Scientist: The binder covers a helical surface of its target, a DUF4351 domain-containing protein from an unclassified Clostridium.

The target sequence, possibly one domain of the protein, is: MRDKAIRDEKSRLQGARDEGREEGRAEGRQEAKSALAKSTIKLLRKKFKDIPENIIESILKLSLEKLEKINGDIFDIESLEELKKYL

The starting minibinder, 91 residues long, is: SEELREAKEMGRDALEGSSDPEEVVVKAFRAFNSFVDATDDDESNDKIFPPLLRLFSAINKLLRKLFRGDPSPSEALDDLRRAFEAILEAA

What does that surface offer?

Colleague: A largely nonpolar middle, including target Ala32, Leu36 and Leu43, bordered by charged residues such as Arg25, Lys42, Lys46 and Glu68. The binder's second and third helices lie against it. These structures are models, and every binding effect is computed from them rather than measured. Each trial is compared with the reference, the best design so far.

Scientist: Binder Phe49 rests against target Phe75. I'm worried F49Y might wreck binding. Should I be?

Colleague: No, predicted binding is about the same, so the starting design remains the reference. The tyrosine lies against target Lys46 instead, apparently an even trade.

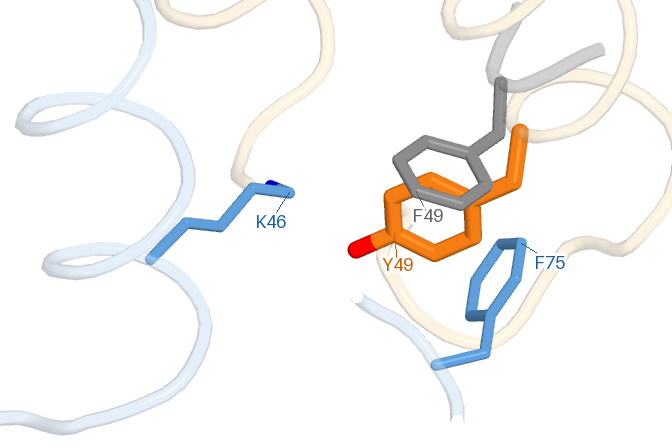
F49Y with target Lys46 and Phe75, showing the old side chain in gray, the new one in orange and target residues in blue. Dashes in these pictures mark polar contacts in a single prediction; the text counts only contacts that most of the models share.

Scientist: Binder Glu43, in the third helix, has no stable contact with the target. Could E43D boost affinity?

Colleague: No, it is expected to stay level, and the mutation isn't kept. Aspartate has the same charge and also lacks a steady partner, which probably explains the indifference.

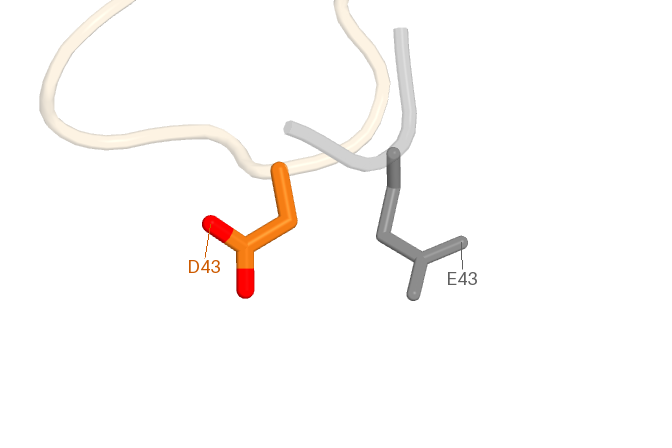
E43D, with no target residue near enough to draw.

Scientist: Binder Phe29 touches target Ala35, Leu36 and Ser39, while binder Phe56 touches Leu36, Ser39, Leu43 and Asn71. Any benefit from F29Y with F56Y?

Colleague: None, the pair is a predicted liability. Both rings keep their partners, and Tyr56 adds a hydrogen bond to target Thr40. Burying a hydroxyl may cost more than that bond repays, but this trial can't separate the two mutations.

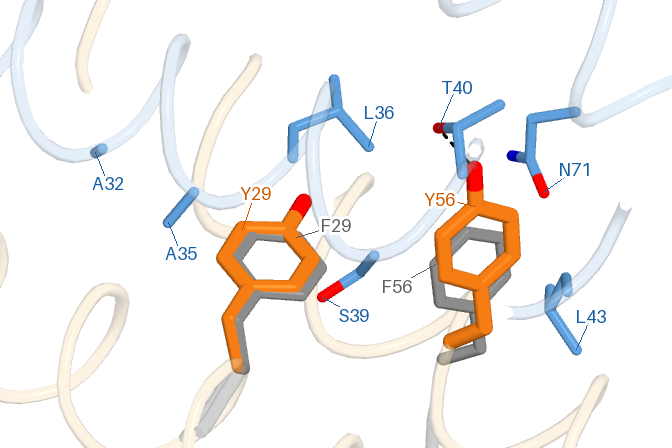
F29Y and F56Y with target residues including Leu36, Ser39 and Thr40.

Scientist: Binder Asp37 and Asp40 form salt bridges with target Lys42 and Lys46, respectively. Should I worry about D37E with D40Q?

Colleague: Yes, binding is predicted to worsen. Glu37 preserves its bridge, but neutral Gln40 only grazes Lys46. Losing that charge pair is the likeliest cause.

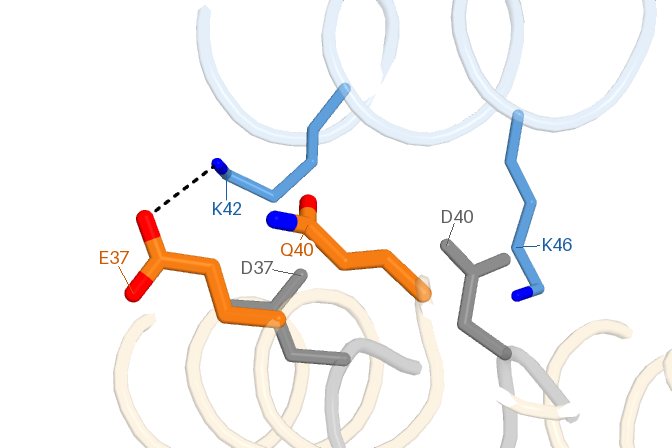
D37E and D40Q with target Lys42 and Lys46.

Scientist: Binder Val36 leans on target Lys42. Could V36M strengthen binding?

Colleague: No, modelled binding hardly moves, and the reference stands. Methionine reaches target Leu43 and Lys46 as well, but restraining such a flexible side chain may cancel the gain.

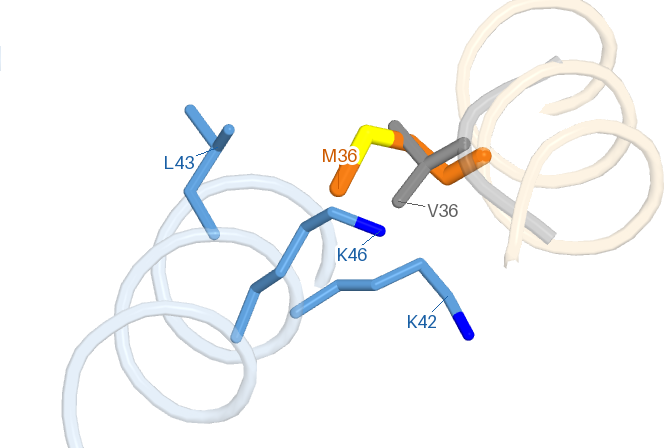
V36M with target Lys42, Leu43 and Lys46.

Scientist: Binder Phe29 covers target Ala35, Leu36 and Ser39, and binder Arg64 makes a salt bridge with target Glu68. Is there anything to gain from F29M with R64K?

Colleague: No, the prediction is weaker binding. Met29 loses Ser39, and Lys64 scarcely reaches Glu68. Either could matter: methionine lacks the ring's broad face, and lysine keeps arginine's charge but has less reach.

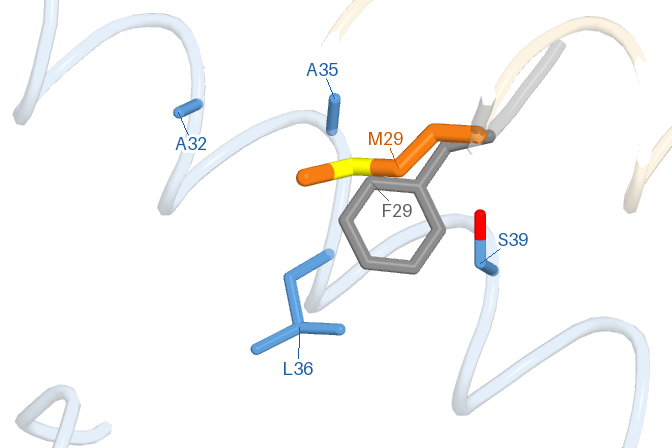
F29M with target Ala32, Ala35, Leu36 and Ser39.

Scientist: Binder Val36 meets target Lys42, and binder Phe56 spans target Leu36, Ser39, Leu43 and Asn71. Might V36I with F56N do damage?

Colleague: Yes, computed binding declines. Ile36 adds contact with target Lys46, but Asn56 offers only a hydrogen bond to Asn71. Since position 36 tolerates methionine, I suspect the loss of the ring that covers the two target leucines.

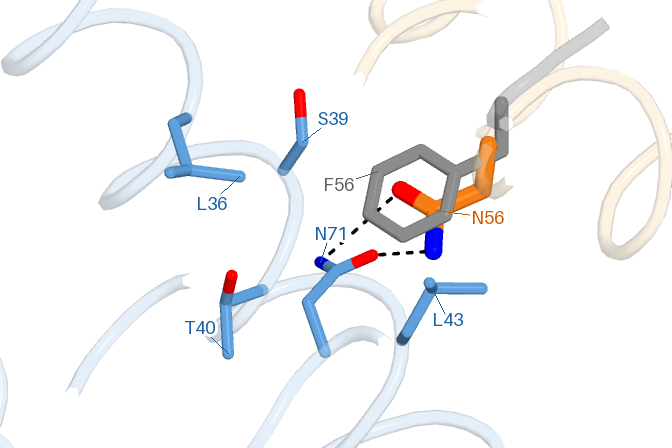
F56N with target residues including Leu36, Leu43 and Asn71.

Scientist: A helical turn from that same Phe56, binder Asn60 just brushes target Leu36 and Asn71. Could F56V with N60L raise affinity?

Colleague: No, affinity is expected to fall. Leu60 settles against target Leu36, Glu68 and Asn71, but Val56 retains only Asn71. A more hydrophobic neighbor apparently can't make up for the missing ring.

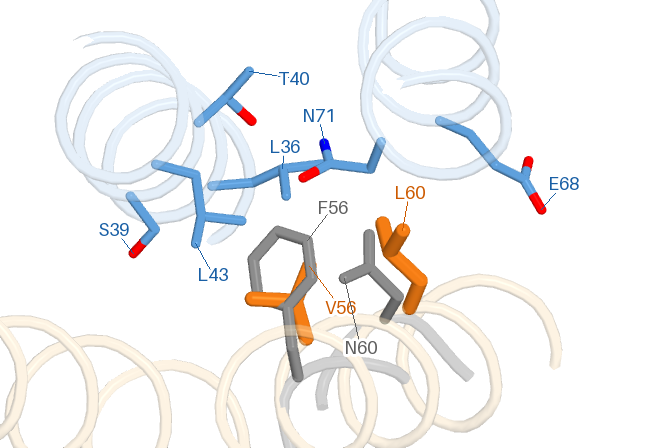
F56V and N60L with target residues including Leu36, Glu68 and Asn71.

Scientist: Back to binder Phe49, against target Phe75. Any binding benefit from F49W?

Colleague: Yes, a predicted benefit, and this becomes the reference. Trp49 leaves Phe75 for target Leu43 and Lys46, and binder Val36 also gains Lys46. Tyrosine here reaches only the lysine, so the larger ring's coverage of Leu43 may make the difference.

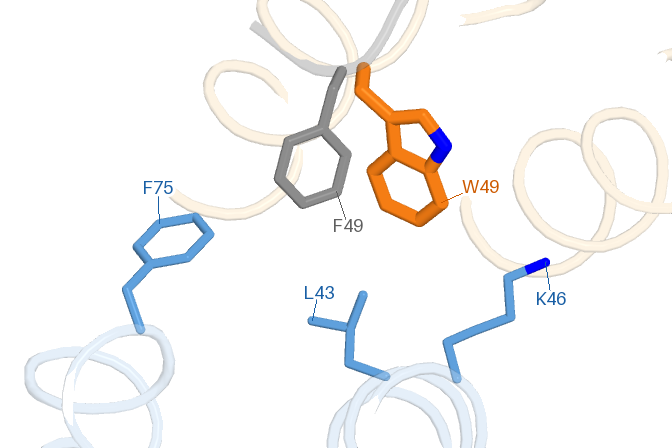
F49W with target Leu43, Lys46 and Phe75.

Scientist: Binder Leu63 nestles among target Ala32, Leu36 and Leu64. Is L63M cause for concern?

Colleague: Yes, it is predicted to weaken binding. Methionine keeps those partners and adds target Lys33, but the salt bridges from binder Glu22 to target Arg25 and binder Arg64 to target Glu68 disappear. The longer side chain may shift how the helices sit.

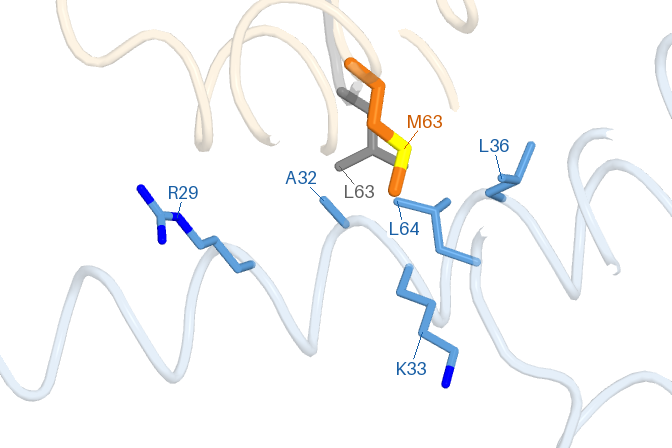
L63M with target residues including Ala32, Lys33, Leu36 and Leu64.

Scientist: Binder Arg64, in the third helix, pairs with target Glu68. Could R64P improve binding?

Colleague: No, predicted binding is far worse. Proline still touches Glu68 but can't form the salt bridge. It also lacks the backbone amide hydrogen that a helix relies on, so it probably disturbs the helix as well.

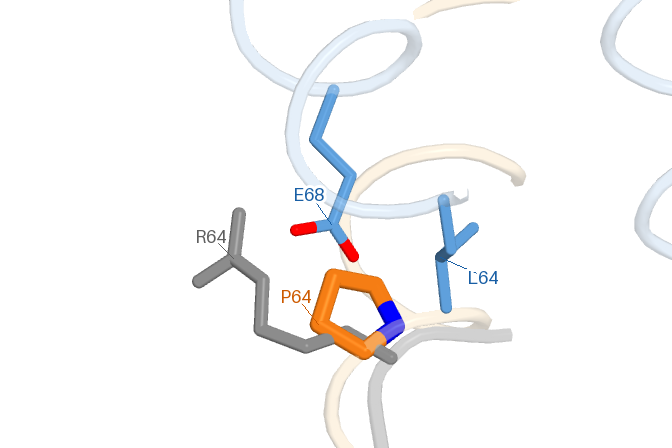
R64P with target Leu64 and Glu68.

Scientist: Neither binder Ser18, in a loop, nor binder Asp46, in the third helix, consistently touches the target. Any advantage in S18G with D46R?

Colleague: Yes, computed binding improves, and both join F49W in the reference. Neither new residue has a steady target partner, so the contacts don't explain the gain, and neither mutation can be credited alone.

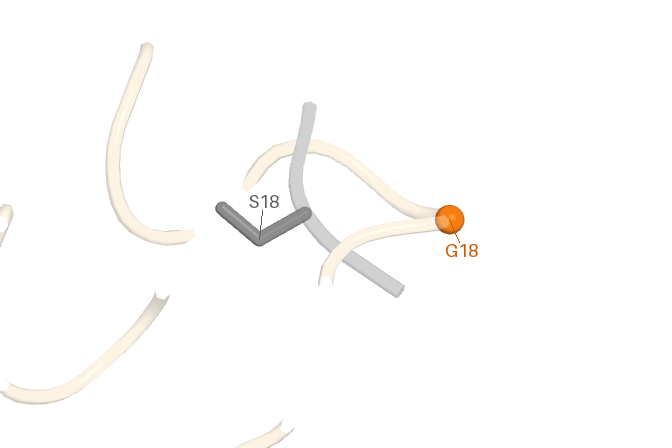
S18G, with the old binder laid onto the new pose and no target residue near enough to draw.

Scientist: Binder Phe32 lies on target Ser39 and Leu43, and binder Leu63 on target Ala32, Leu36 and Leu64. Should F32K with L63F worry me?

Colleague: Yes, the prediction is much worse, and the binder can't be placed reliably, so there are no trustworthy new contacts. A charge on a nonpolar patch and a bulky ring in leucine's place are both plausible causes.

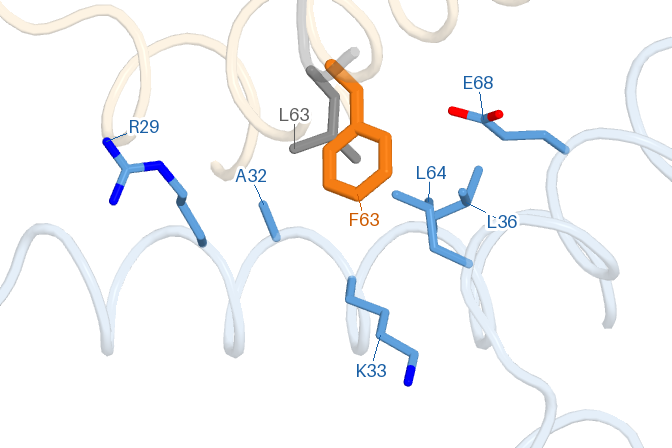
L63F with target residues including Ala32, Leu36 and Leu64.

Scientist: Binder Phe67 sits against target Arg29, Lys33 and Leu64. Could F67Y tighten binding?

Colleague: No, it is expected to stay about level, so phenylalanine remains. Tyrosine keeps those contacts and adds a hydrogen bond to the backbone of Arg29, which may merely replace one to water.

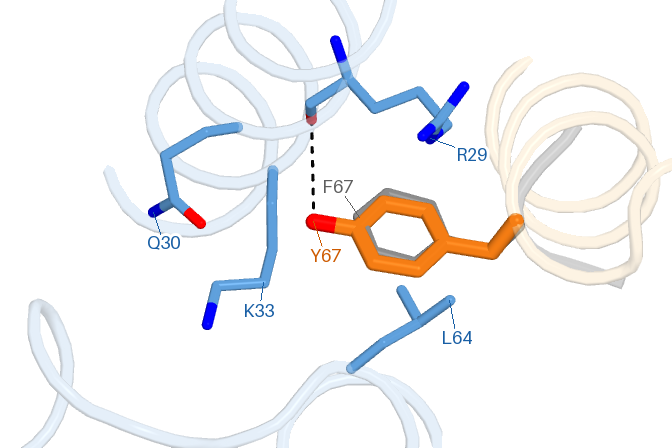
F67Y with target Arg29, Gln30, Lys33 and Leu64.

Scientist: Binder Val26 touches target Glu31 and Ala32, beside binder Phe29 on Ala35, Leu36 and Ser39. Does V26K with F29D bring any benefit?

Colleague: None, it is a large predicted liability. Lys26 forms a salt bridge with Glu31, and Asp29 a hydrogen bond with Ser39. Those probably can't pay for removing a ring and stripping water from a carboxylate beside Ala35 and Leu36, though the lysine may share the blame.

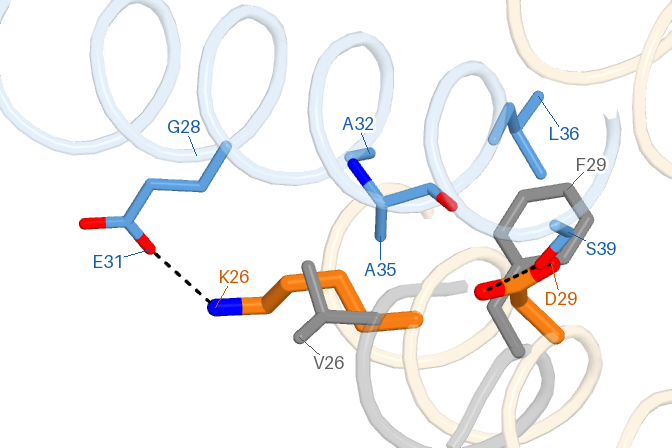
V26K and F29D with target residues including Glu31, Ala35, Leu36 and Ser39.

Scientist: Binder Pro21 skims target Arg25, and binder Phe67 meets target Arg29, Lys33 and Leu64. Could P21Q with F67L hurt?

Colleague: Yes, modelled binding drops. Gln21 has no lasting contact, Leu67 loses Lys33, and binder Leu63 loses target Leu64. The smaller side chain at 67 may loosen this end of the interface, although removing the proline could matter too.

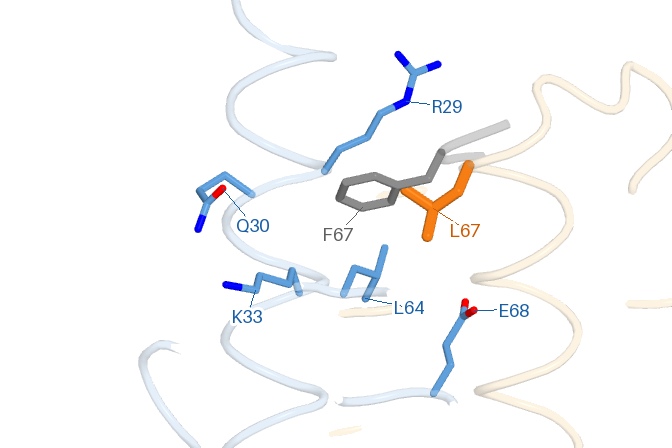
F67L with target residues including Arg29, Lys33 and Leu64.

Scientist: Binder Gly17, in the first helix, has no regular target partner, while binder Phe29 has Ala35, Leu36 and Ser39. Could G17S with F29Y boost affinity?

Colleague: Yes, it is predicted to, and both enter the reference. Ser17 makes no stable contact, and Tyr29 keeps Ala35 and Leu36 but drops Ser39, so the contacts offer no clear reason. Serine might steady the helix, but neither mutation is tested alone. The result does hint that F56Y is the trouble in the earlier tyrosine pair.

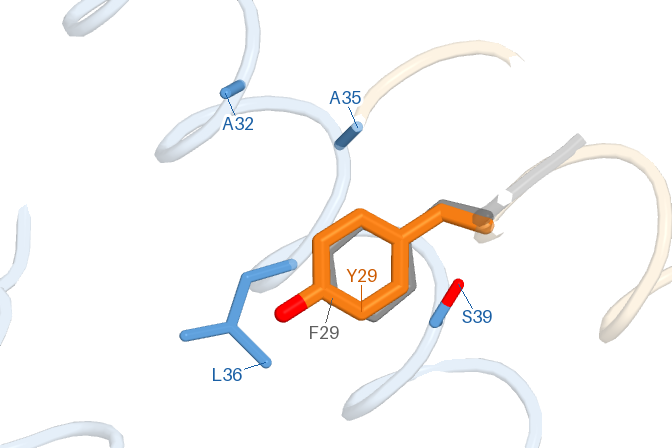
F29Y with target Ala32, Ala35, Leu36 and Ser39.

Scientist: Binder Leu63 contacts target Ala32 and Leu36, binder Phe67 contacts target Arg29 and Lys33, and they share target Leu64. Any gain from L63F with F67Y?

Colleague: None, predicted binding falls sharply. Phe63 adds Lys33, while Tyr67 loses it. F67Y alone is neutral on the previous reference, so crowding by Phe63 is the likelier cause. That fits the setback with methionine there too.

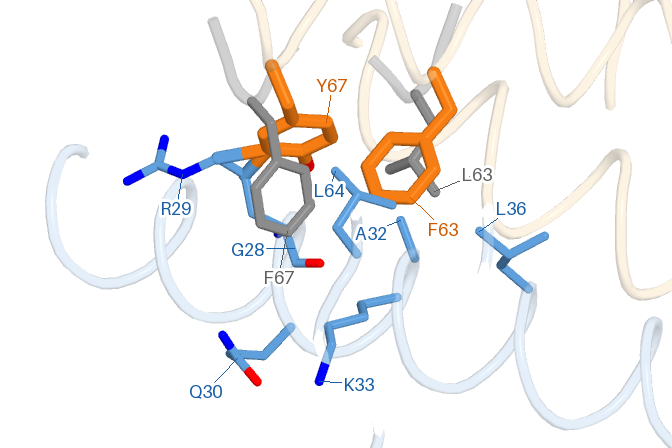
L63F and F67Y with target residues including Arg29, Lys33, Leu36 and Leu64.

Scientist: Binder Glu22 forms a salt bridge with target Arg25 and touches Gly28 and Arg29, while binder Phe32 covers target Ser39 and Leu43. Should I be uneasy about E22Q with F32L?

Colleague: Yes, binding is expected to be far weaker. Gln22 keeps only Gly28, Leu32 hardly reaches either partner, and binder Asp40 loses its bridge to target Lys46. Lost charge pairing and thinner packing may both contribute.

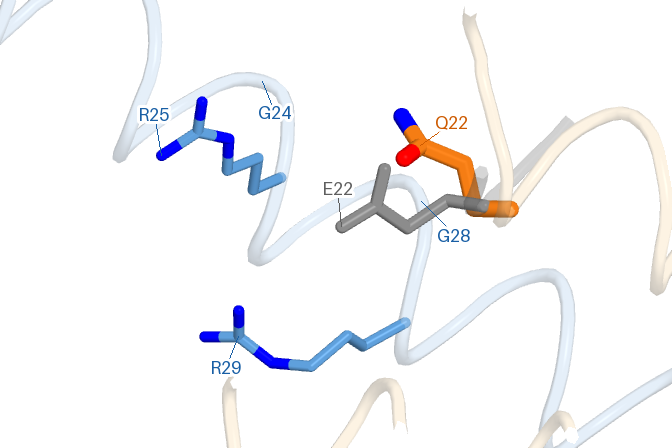
E22Q with target Gly24, Arg25, Gly28 and Arg29.

Scientist: Which design comes out best overall?

Colleague: The one carrying G17S, S18G, F29Y, D46R and F49W. It is predicted to bind far better than the start, and its interface is modelled with confidence.

Its sequence is: SEELREAKEMGRDALESGSDPEEVVVKAYRAFNSFVDATDDDESNRKIWPPLLRLFSAINKLLRKLFRGDPSPSEALDDLRRAFEAILEAA

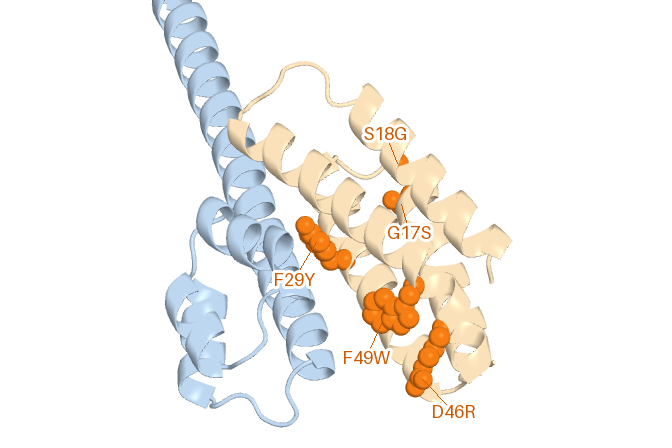
The whole final complex, with the target in pale blue, the binder in pale orange and side chains that differ from the start as orange spheres.

Scientist: So what does this target want from a binder?

Colleague: The predictions favor aromatic rings over the stretch from target Ala35 to Leu43: phenylalanine at binder positions 32 and 56, tyrosine or phenylalanine at 29, and tryptophan at 49, the only gain traced to a single mutation. Toward target Ala32 and Leu64, they favor leucine at binder position 63 and phenylalanine or tyrosine at 67, with binder Val25 and Val26 alongside.

Around that core, the best model keeps salt bridges from binder Glu22, Asp37, Asp40 and Arg64 to target Arg25, Lys42, Lys46 and Glu68, respectively, plus a hydrogen bond from binder Asn33 to target Ser39.

Scientist: And what should I avoid?

Colleague: The predictions go against shrinking the binder's core rings or replacing them with charges, putting methionine or phenylalanine at 63, neutralizing the bridging acids, and placing proline at 64. Much of that rests on paired mutations, so individual blame is tentative. Added contacts alone are also a poor guide, since several designs gain a hydrogen bond or salt bridge without any predicted gain in binding.